Side-chain preferences of a nanobody against KhpA

The site on KhpA, an RNA-binding protein from Actinomycetota, poses a problem of mixed chemistry. Its helices present leucine, isoleucine and alanine alongside histidine, asparagine and arginine, so a binder has to cover nonpolar surface while leaving polar groups with partners or access to water. All structures and binding outcomes here are computational estimates, and none has been measured.

Target sequence: MLSAALEHLVKGIVDHPDEVRITSATSPRGEVLEVRVHPDDRGRVIGRGGRNAKALRTLIGALAGSRRVRVDVADD

Starting nanobody sequence: QWQLVESGGGLVQAGGSLRLSCTASGFGDILRLTAWYRQTAGNEREWVAFILYGGGAEYAKSVKGRFTISRDNAKNTVYLQMNSLKPEDTAVYYCATLALFRRTGDLAVYWGQGTPVTVSS

In silico complex, binder last:
């Protein structure tokens, strides 16, 4: 559910939507959703000053409710 | 400037219905995701439902089958139809949206002010 919502949101802002991958890792501290995109799209997902990444984290965190969920944009 | 305004809250007896509205006003292009949350005194906000721009909707287990989320793009409004209301549904209901500004590529999250709903037994 959260990964599908995140995938939809990221596909809406990138130039290569077919290259978007969301993976999830679970730990005792919670879940991490990792966003991988085409290298040319990474800057667009992060945004100036990180503002797009922050907006995504804020909304996904709110959808998670009491679950601990983080969103990371992967380096490549 | 973007503003979200909720309406439609009030007092209703158990078994009744209410329709909440969340209207976006201001400059902006696309509401990529709009969600409803609710909060009771002393508790964290509980997610209720969300709708994607493409029309896909998801619901929390506690409201599935009783609540329906929908959107009217012409009015830039998202609705939450709440049927078969229970006293446990008493809360302040908030809407939130992730908006995309296509001119700049910026994403922004907006929250409404909340609309109170009381369901009496």
């Amino acid at each position: 559910m959260l990964s599908a919502a995140l995938e939809h949101l990221v596909k809406g802002i990138v130039d290569h939507p077919d290259e978007v991958r969301i993976t999830s890792a679970t730990s005792p501290r919670g879940e991490v959703l990792e966003v991988r995109v085409h290298p040319d799209d990474r800057g667009r997902v992060i945004g100036r000053g990180g503002r797009n990444a922050k907006a995504l984290r804020t909304l996904i965190g709110a959808l998670a409710g009491s679950r601990r969920v983080r969103v990371d944009v992967a380096d490549d | 400037q973007w503003q979200l305004v909720e309406s439609g809250g009030g007092l209703v007896q158990a078994g009744g219905s209410l329709r909440l509205s969340c209207t976006a006003s201001g400059f902006g292009d696309i509401l990529r995701l709009t969600a409803w949350y609710r909060q009771t005194a002393g508790n964290e906000r509980e997610w209720v439902a969300f709708i994607l721009y493409g029309g896909g909707a998801e619901y929390a287990k506690s409201v599935k089958g009783r609540f329906t989320i929908s959107r009217d793009n012409a009015k830039n409004t998202v609705y939450l139809q709440m049927n078969s209301l229970k006293p446990e549904d008493t809360a302040v209901y908030y809407c939130a949206t992730l908006a995309l500004f296509r001119r700049t590529g910026d994403l922004a999250v907006y929250w409404g002010q909340g609309t109170p709903v009381t369901v009496s037994s």

Residues are numbered sequentially along each chain, not by an antibody scheme, and every mutation is in the binder. At the start, binder L33 and L98 rest against target L9 and L59, while binder W47 and F50 cover target M1 and L63. The binder's CDR3 loop also hydrogen-bonds to target N52 through its backbone. Each variant is made from and compared with the reference, the best design so far, which is initially the starting nanobody.

Combining R to S at position 32 with L to H at position 107 makes the nanobody far less likely to bind, by the model. In the reference, R32 only grazes the target, whereas L107 lies against target I13, N52 and L56. A polar ring may suit that largely nonpolar patch poorly, but the variant has no reliable pose, and the mutations cannot be separated.

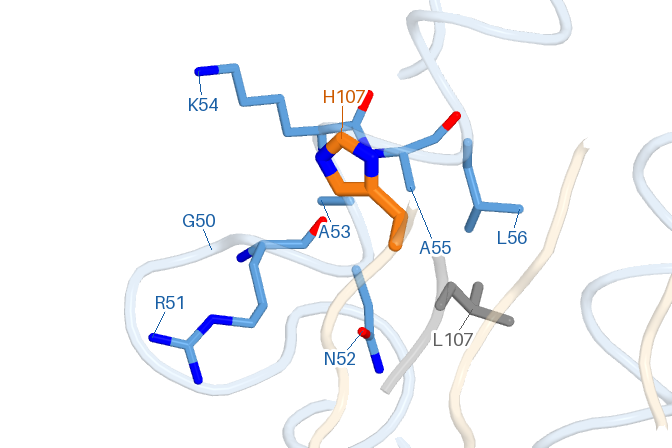
L to H at position 107 near target N52, A55 and L56, with the variant overlaid on the reference pose (old side chain gray, new orange, target residues blue). Dashes in these pictures mark polar contacts in a single prediction; a bond that most other predictions lack is treated as absent in the text.

With L to V at position 52 as its partner, L to H at position 107 is disfavored by the calculation. Binder L52 touches target H8, which the shorter valine might not reach, although the modelled complex is too uncertain to show this.

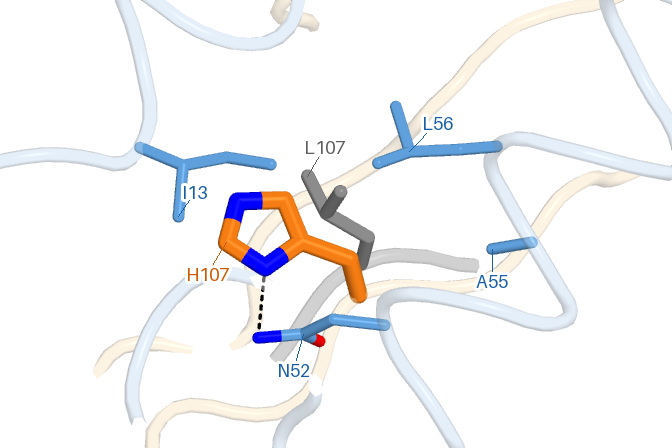
L to H at position 107, beside target I13, N52, A55 and L56.

The calculation strongly disfavors F to L at position 50 together with L to W at position 107. The first removes an aromatic ring from target M1, A5 and L63, and the second puts a much bulkier group near target I13 and L56. No dependable pose emerges, so lost packing and crowding both remain possible causes.

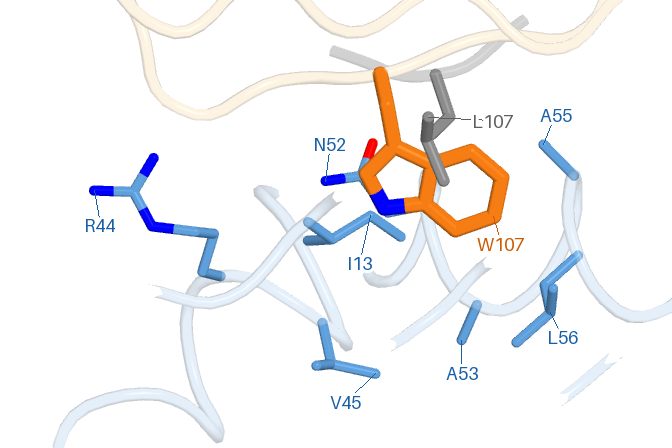
L to W at position 107, with target I13, R44, N52 and L56 among the residues drawn.

A variant with L to F at position 33 and L to I at position 107 is less likely to bind, by the model. Both residues keep their partners, and I107 adds target A55. However, binder L98 loses target A55 and binder V109 loses target T58, suggesting that a change of shape can unsettle neighbors even when nonpolar character is preserved.

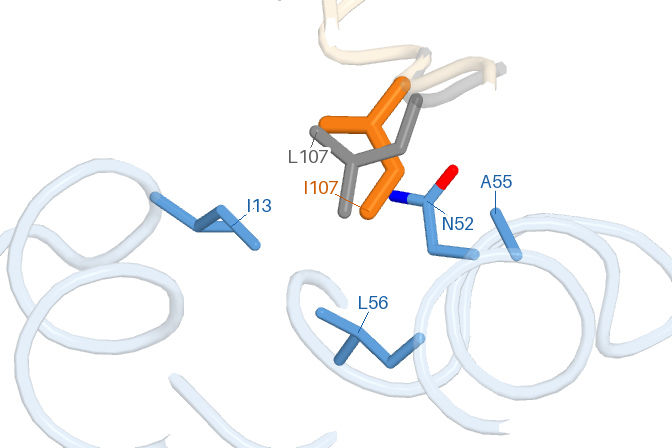
L to I at position 107, among target I13, N52, A55 and L56.

Mutating L to I at position 98 and G to H at position 105 leaves predicted binding about the same. I98 adds target L56 to the existing L9, A55 and L59, and H105 hydrogen-bonds to target R44 while keeping the backbone bond to target N52. Binder L100 loses target I13, which may offset these gains. The starting design remains the reference.

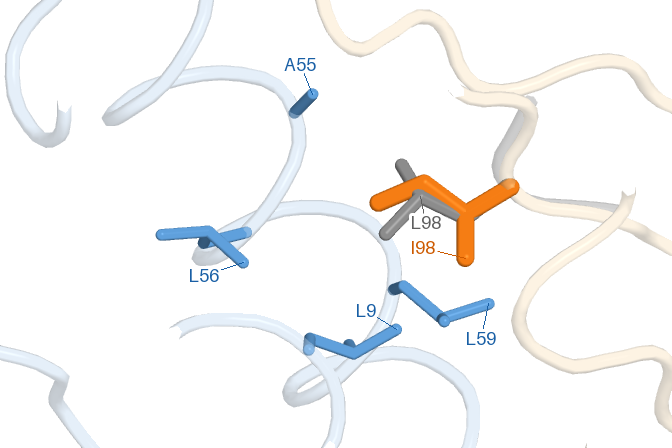
L to I at position 98, facing target L9, A55, L56 and L59.

On its own, L to Y at position 52 is favored by the calculation and is carried forward. Leucine meets only target H8, whereas tyrosine spans target A5 and H8, about a helical turn apart. The broader ring plausibly covers more of the helix, although binder L33 loses touch with target L63.

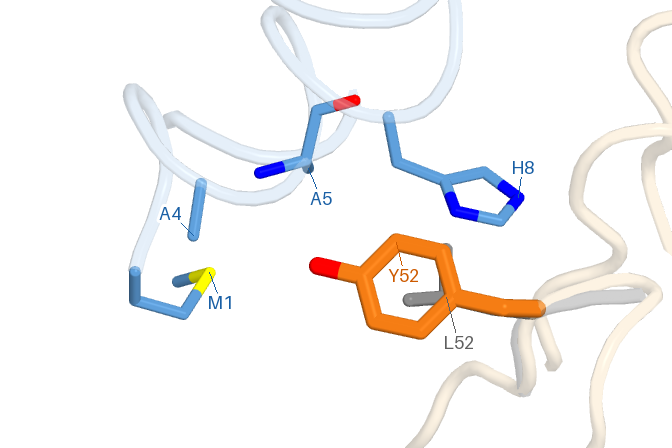
L to Y at position 52, alongside target M1, A4, A5 and H8.

D to G at position 29 with A to G at position 108 is more likely to bind, by the model, and becomes the reference. Position 29 has no persistent target contact before or after, and position 108 only brushes target A55 in either form. Glycine may let the loops settle differently, but the contacts do not explain the gain.

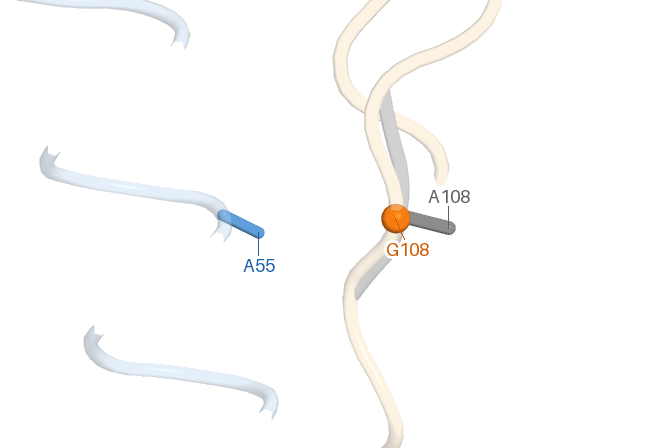
A to G at position 108, next to target A55.

The calculation is essentially indifferent to R to L at position 32 paired with G to R at position 105. Position 32 gives up a hydrogen bond to target H8 for faint contact with target L9 and I13. R105 keeps the backbone bond to target N52 and forms a salt bridge with target D15, but it also sits against the positively charged target R44. Gains and losses may cancel, and neither mutation is kept.

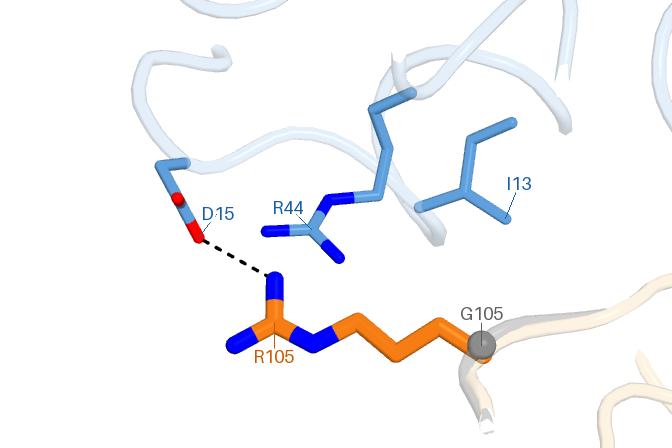
G to R at position 105, near target I13, D15 and R44.

L to Y at position 107, made alone, is disfavored by the calculation. Tyrosine retains target I13 and L56 and adds a hydrogen bond to the backbone of target L9, yet binder L100 loses its contact with target I13. The large ring appears to compete with its own loop for space, at a cost the new bond does not repay.

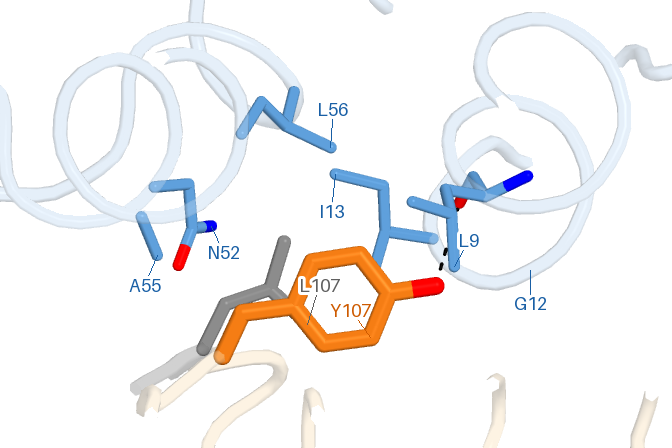
L to Y at position 107, shown with target L9, I13, N52 and L56.

Changing F to V at position 50 and D to E at position 106 makes binding far less likely, by the model. Valine still reaches target L63 but loses target M1. Binder D106 forms a salt bridge with target R51, whereas the longer glutamate, despite its identical charge, scarcely meets that arginine. Either loss could be responsible, and new backbone bonds to target H8 do not compensate.

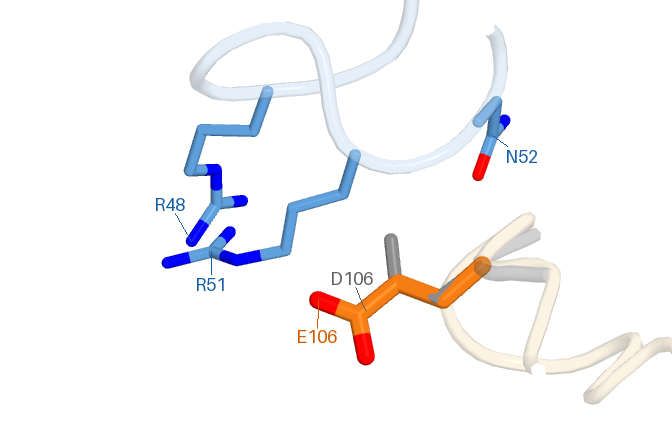
D to E at position 106, beside target R48, R51 and N52.

G to S at position 105 with V to G at position 109 is heavily disfavored by the calculation. Binder V109 lies on target A55, T58 and L59, and glycine has no side chain to fill that space. Position 105 has already accepted larger residues, so the missing valine is the likelier cause, though there is no trustworthy pose to check.

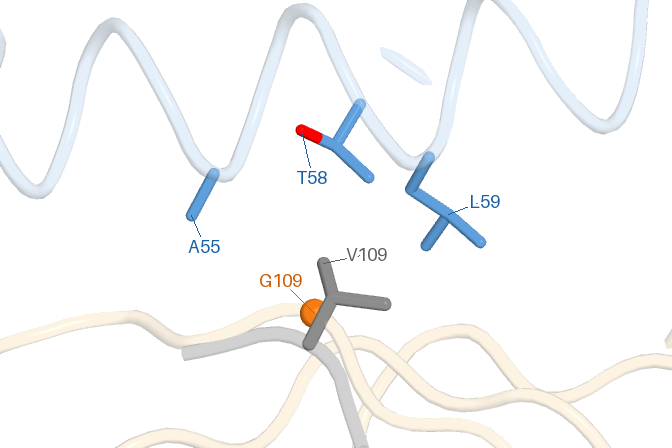
V to G at position 109, opposite target A55, T58 and L59.

A variant carrying L to S at both positions 100 and 107 is much less likely to bind, by the model. In the reference both leucines touch target I13, and L107 also reaches target L56. Small polar serines would presumably leave this patch poorly covered, and the variant cannot be placed with confidence.

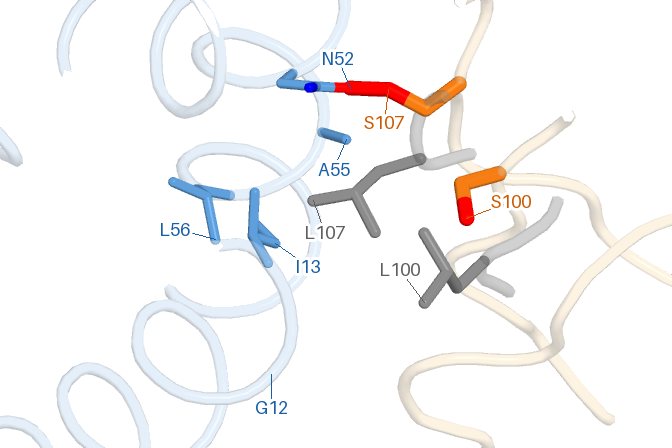
L to S at positions 100 and 107, around target G12, I13, N52 and L56.

The calculation also strongly disfavors G to Q at position 105 combined with L to S at position 107. Both positions lose their backbone hydrogen bonds to target N52. Serine bonds to that asparagine through its side chain instead and gives up target I13 and L56, while binder V109 slips off target A55. The pattern suggests a rearranged loop that fits less well.

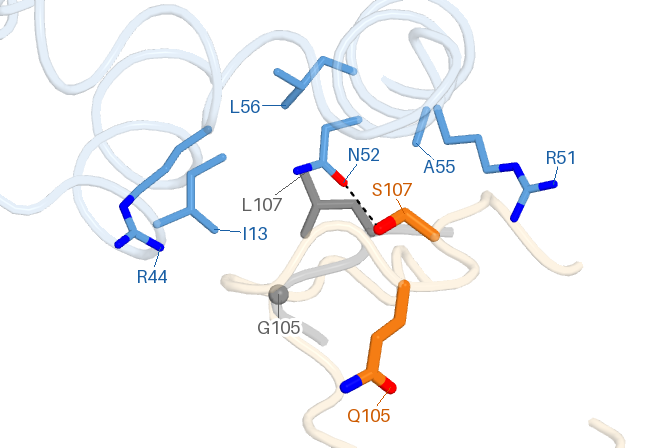
G to Q at position 105 and L to S at position 107, with target I13, R51, N52 and L56.

V to K at position 109 is enough by itself to make the nanobody far less likely to bind, by the model. A long, charged side chain replaces the compact valine on target A55, T58 and L59, and no reliable pose remains. Together with the glycine variant, this points to a need for modest nonpolar bulk here.

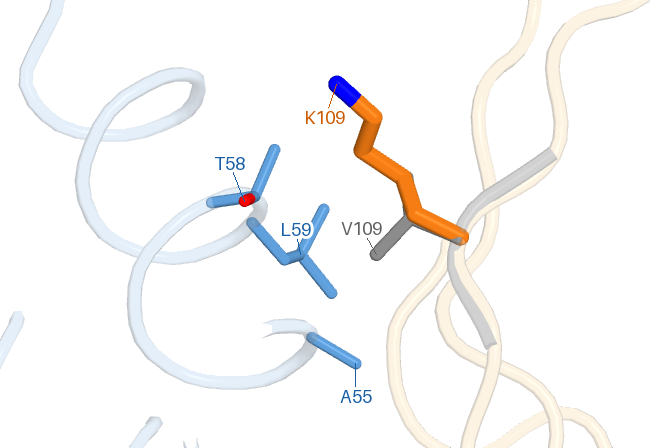
V to K at position 109, by target A55, T58 and L59.

Predicted binding is about unchanged by R to H at position 32, and arginine stays in the reference. Histidine trades the hydrogen bond to target H8 for packing against target L9 and a bond to its backbone, apparently an even exchange.

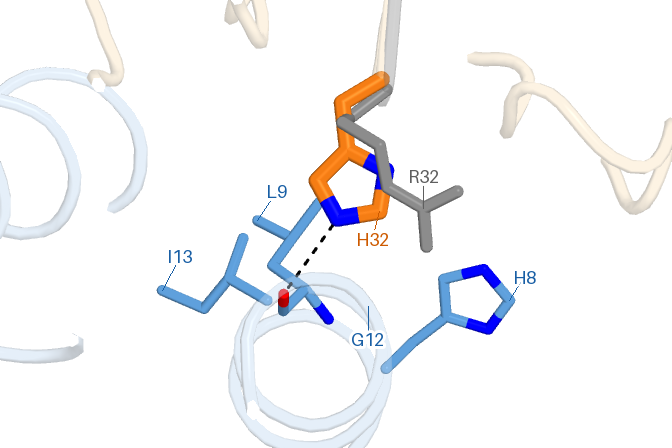
R to H at position 32, near target H8, L9, G12 and I13.

L to M at position 31 with L to A at position 107 is favored by the calculation, and both enter the reference. Position 31 makes no lasting target contact in either form. Alanine gives up target I13 and L56 but keeps the backbone bond to target N52, while binder R32 settles against target H8 and L9. A small nonpolar residue may let the binder seat better without disturbing that bond, although the methionine could contribute indirectly.

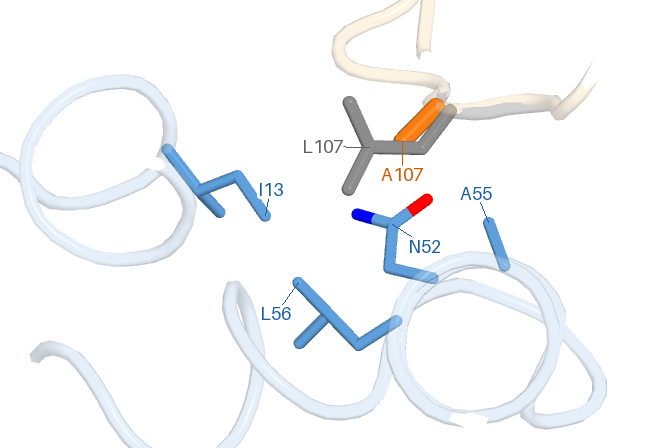
L to A at position 107, amid target I13, N52, A55 and L56.

Reverting Y to L at position 52 is neither favored nor disfavored by the calculation, so tyrosine is retained. Leucine keeps target H8 but loses both the packing against target A5 and a hydrogen bond to its backbone. The earlier advantage of tyrosine thus seems to depend on the surrounding sequence, in a way these contacts do not explain.

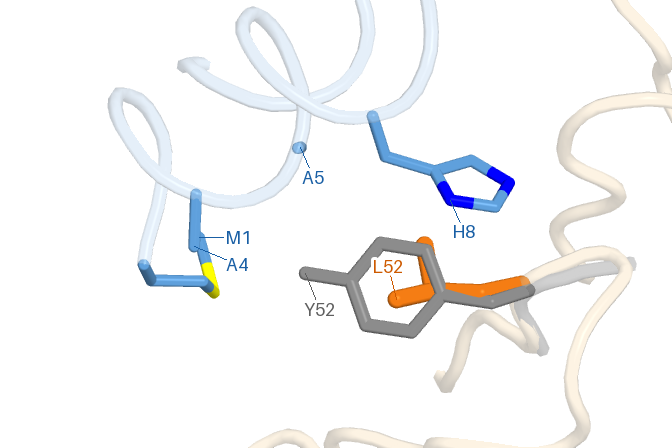
Y to L at position 52, alongside target M1, A4, A5 and H8.

With A to L at position 35, the nanobody is more likely to bind, by the model, and this variant becomes the reference. Alanine hardly reaches target L63, whereas leucine presses against target L59 and L63, probably filling a nonpolar gap. Binder Y37 loses its hydrogen bonds to the backbone of target A62 and L63, while binder W47 gains a bond to the latter.

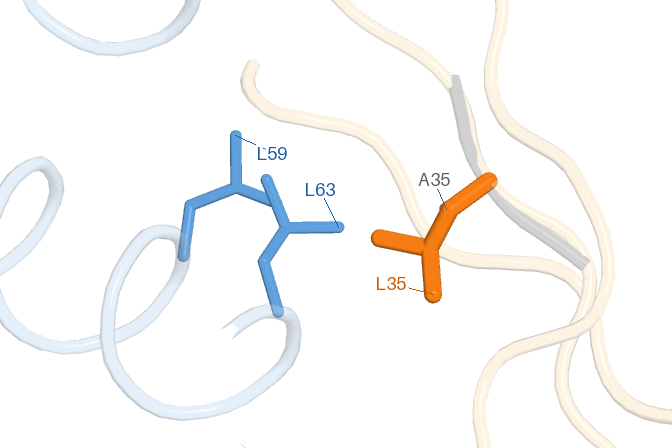
A to L at position 35, facing target L59 and L63.

L to V at position 33 with G to L at position 108 is strongly disfavored by the calculation. Binder L33 spans target A5, H8, L9 and L59, whereas valine meets target L9 and G12, and the added leucine still only skims target A55. The binder shifts on the target, and its R32 loses its hydrogen bonds to target H8. Either shorter reach at 33 or extra bulk at 108 could drive the movement.

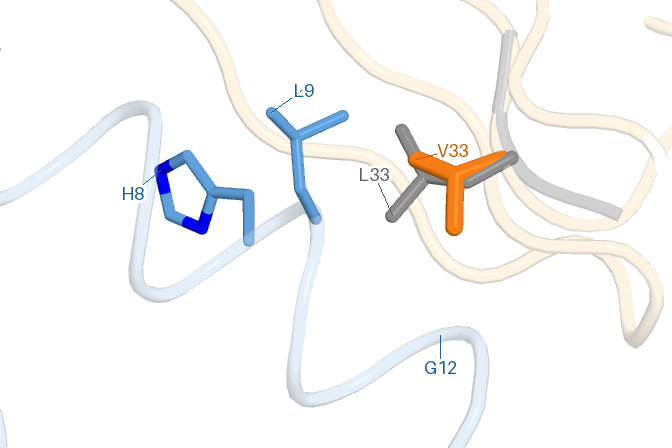
L to V at position 33 near target H8, L9 and G12, with the reference binder overlaid on the variant's pose.

The best design of the series carries D to G at position 29, L to M at 31, A to L at 35, L to Y at 52, L to A at 107 and A to G at 108. It is far more likely to bind than the start, by the model, and its interface is predicted with confidence.

Best design sequence: QWQLVESGGGLVQAGGSLRLSCTASGFGGIMRLTLWYRQTAGNEREWVAFIYYGGGAEYAKSVKGRFTISRDNAKNTVYLQMNSLKPEDTAVYYCATLALFRRTGDAGVYWGQGTPVTVSS

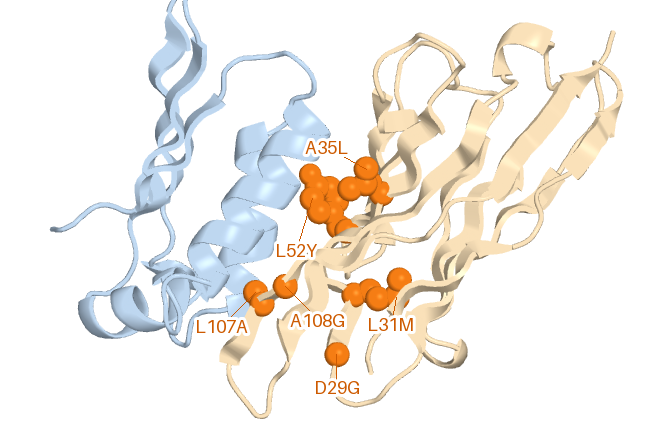
The whole final complex, with the target pale blue, the binder pale orange and side chains that differ from the start as orange spheres.

For this target, the predictions favor a nonpolar center, with binder leucines at 33, 35 and 98 together covering target L9, L59 and L63. Around it, binder W47 and F50 lie on target M1 and L63, binder L100 on target I13, and a compact valine at 109 on target A55 and T58. At the polar edges, they favor arginine or histidine at 32 and tyrosine or leucine at 52 near target H8, aspartate at 106 facing target R48 and R51, and backbone bonds from 105 and 107 to target N52. The preferred loop has alanine at 107 and glycine at 108, though neither is tested alone.

The clearest things to avoid are lysine at 109 and tyrosine at 107. On the weaker evidence of paired mutations, the predictions also disfavor other rings or serine at 107, glutamate at 106, bulk at 108, and smaller side chains at 33, 50, 100 and 109.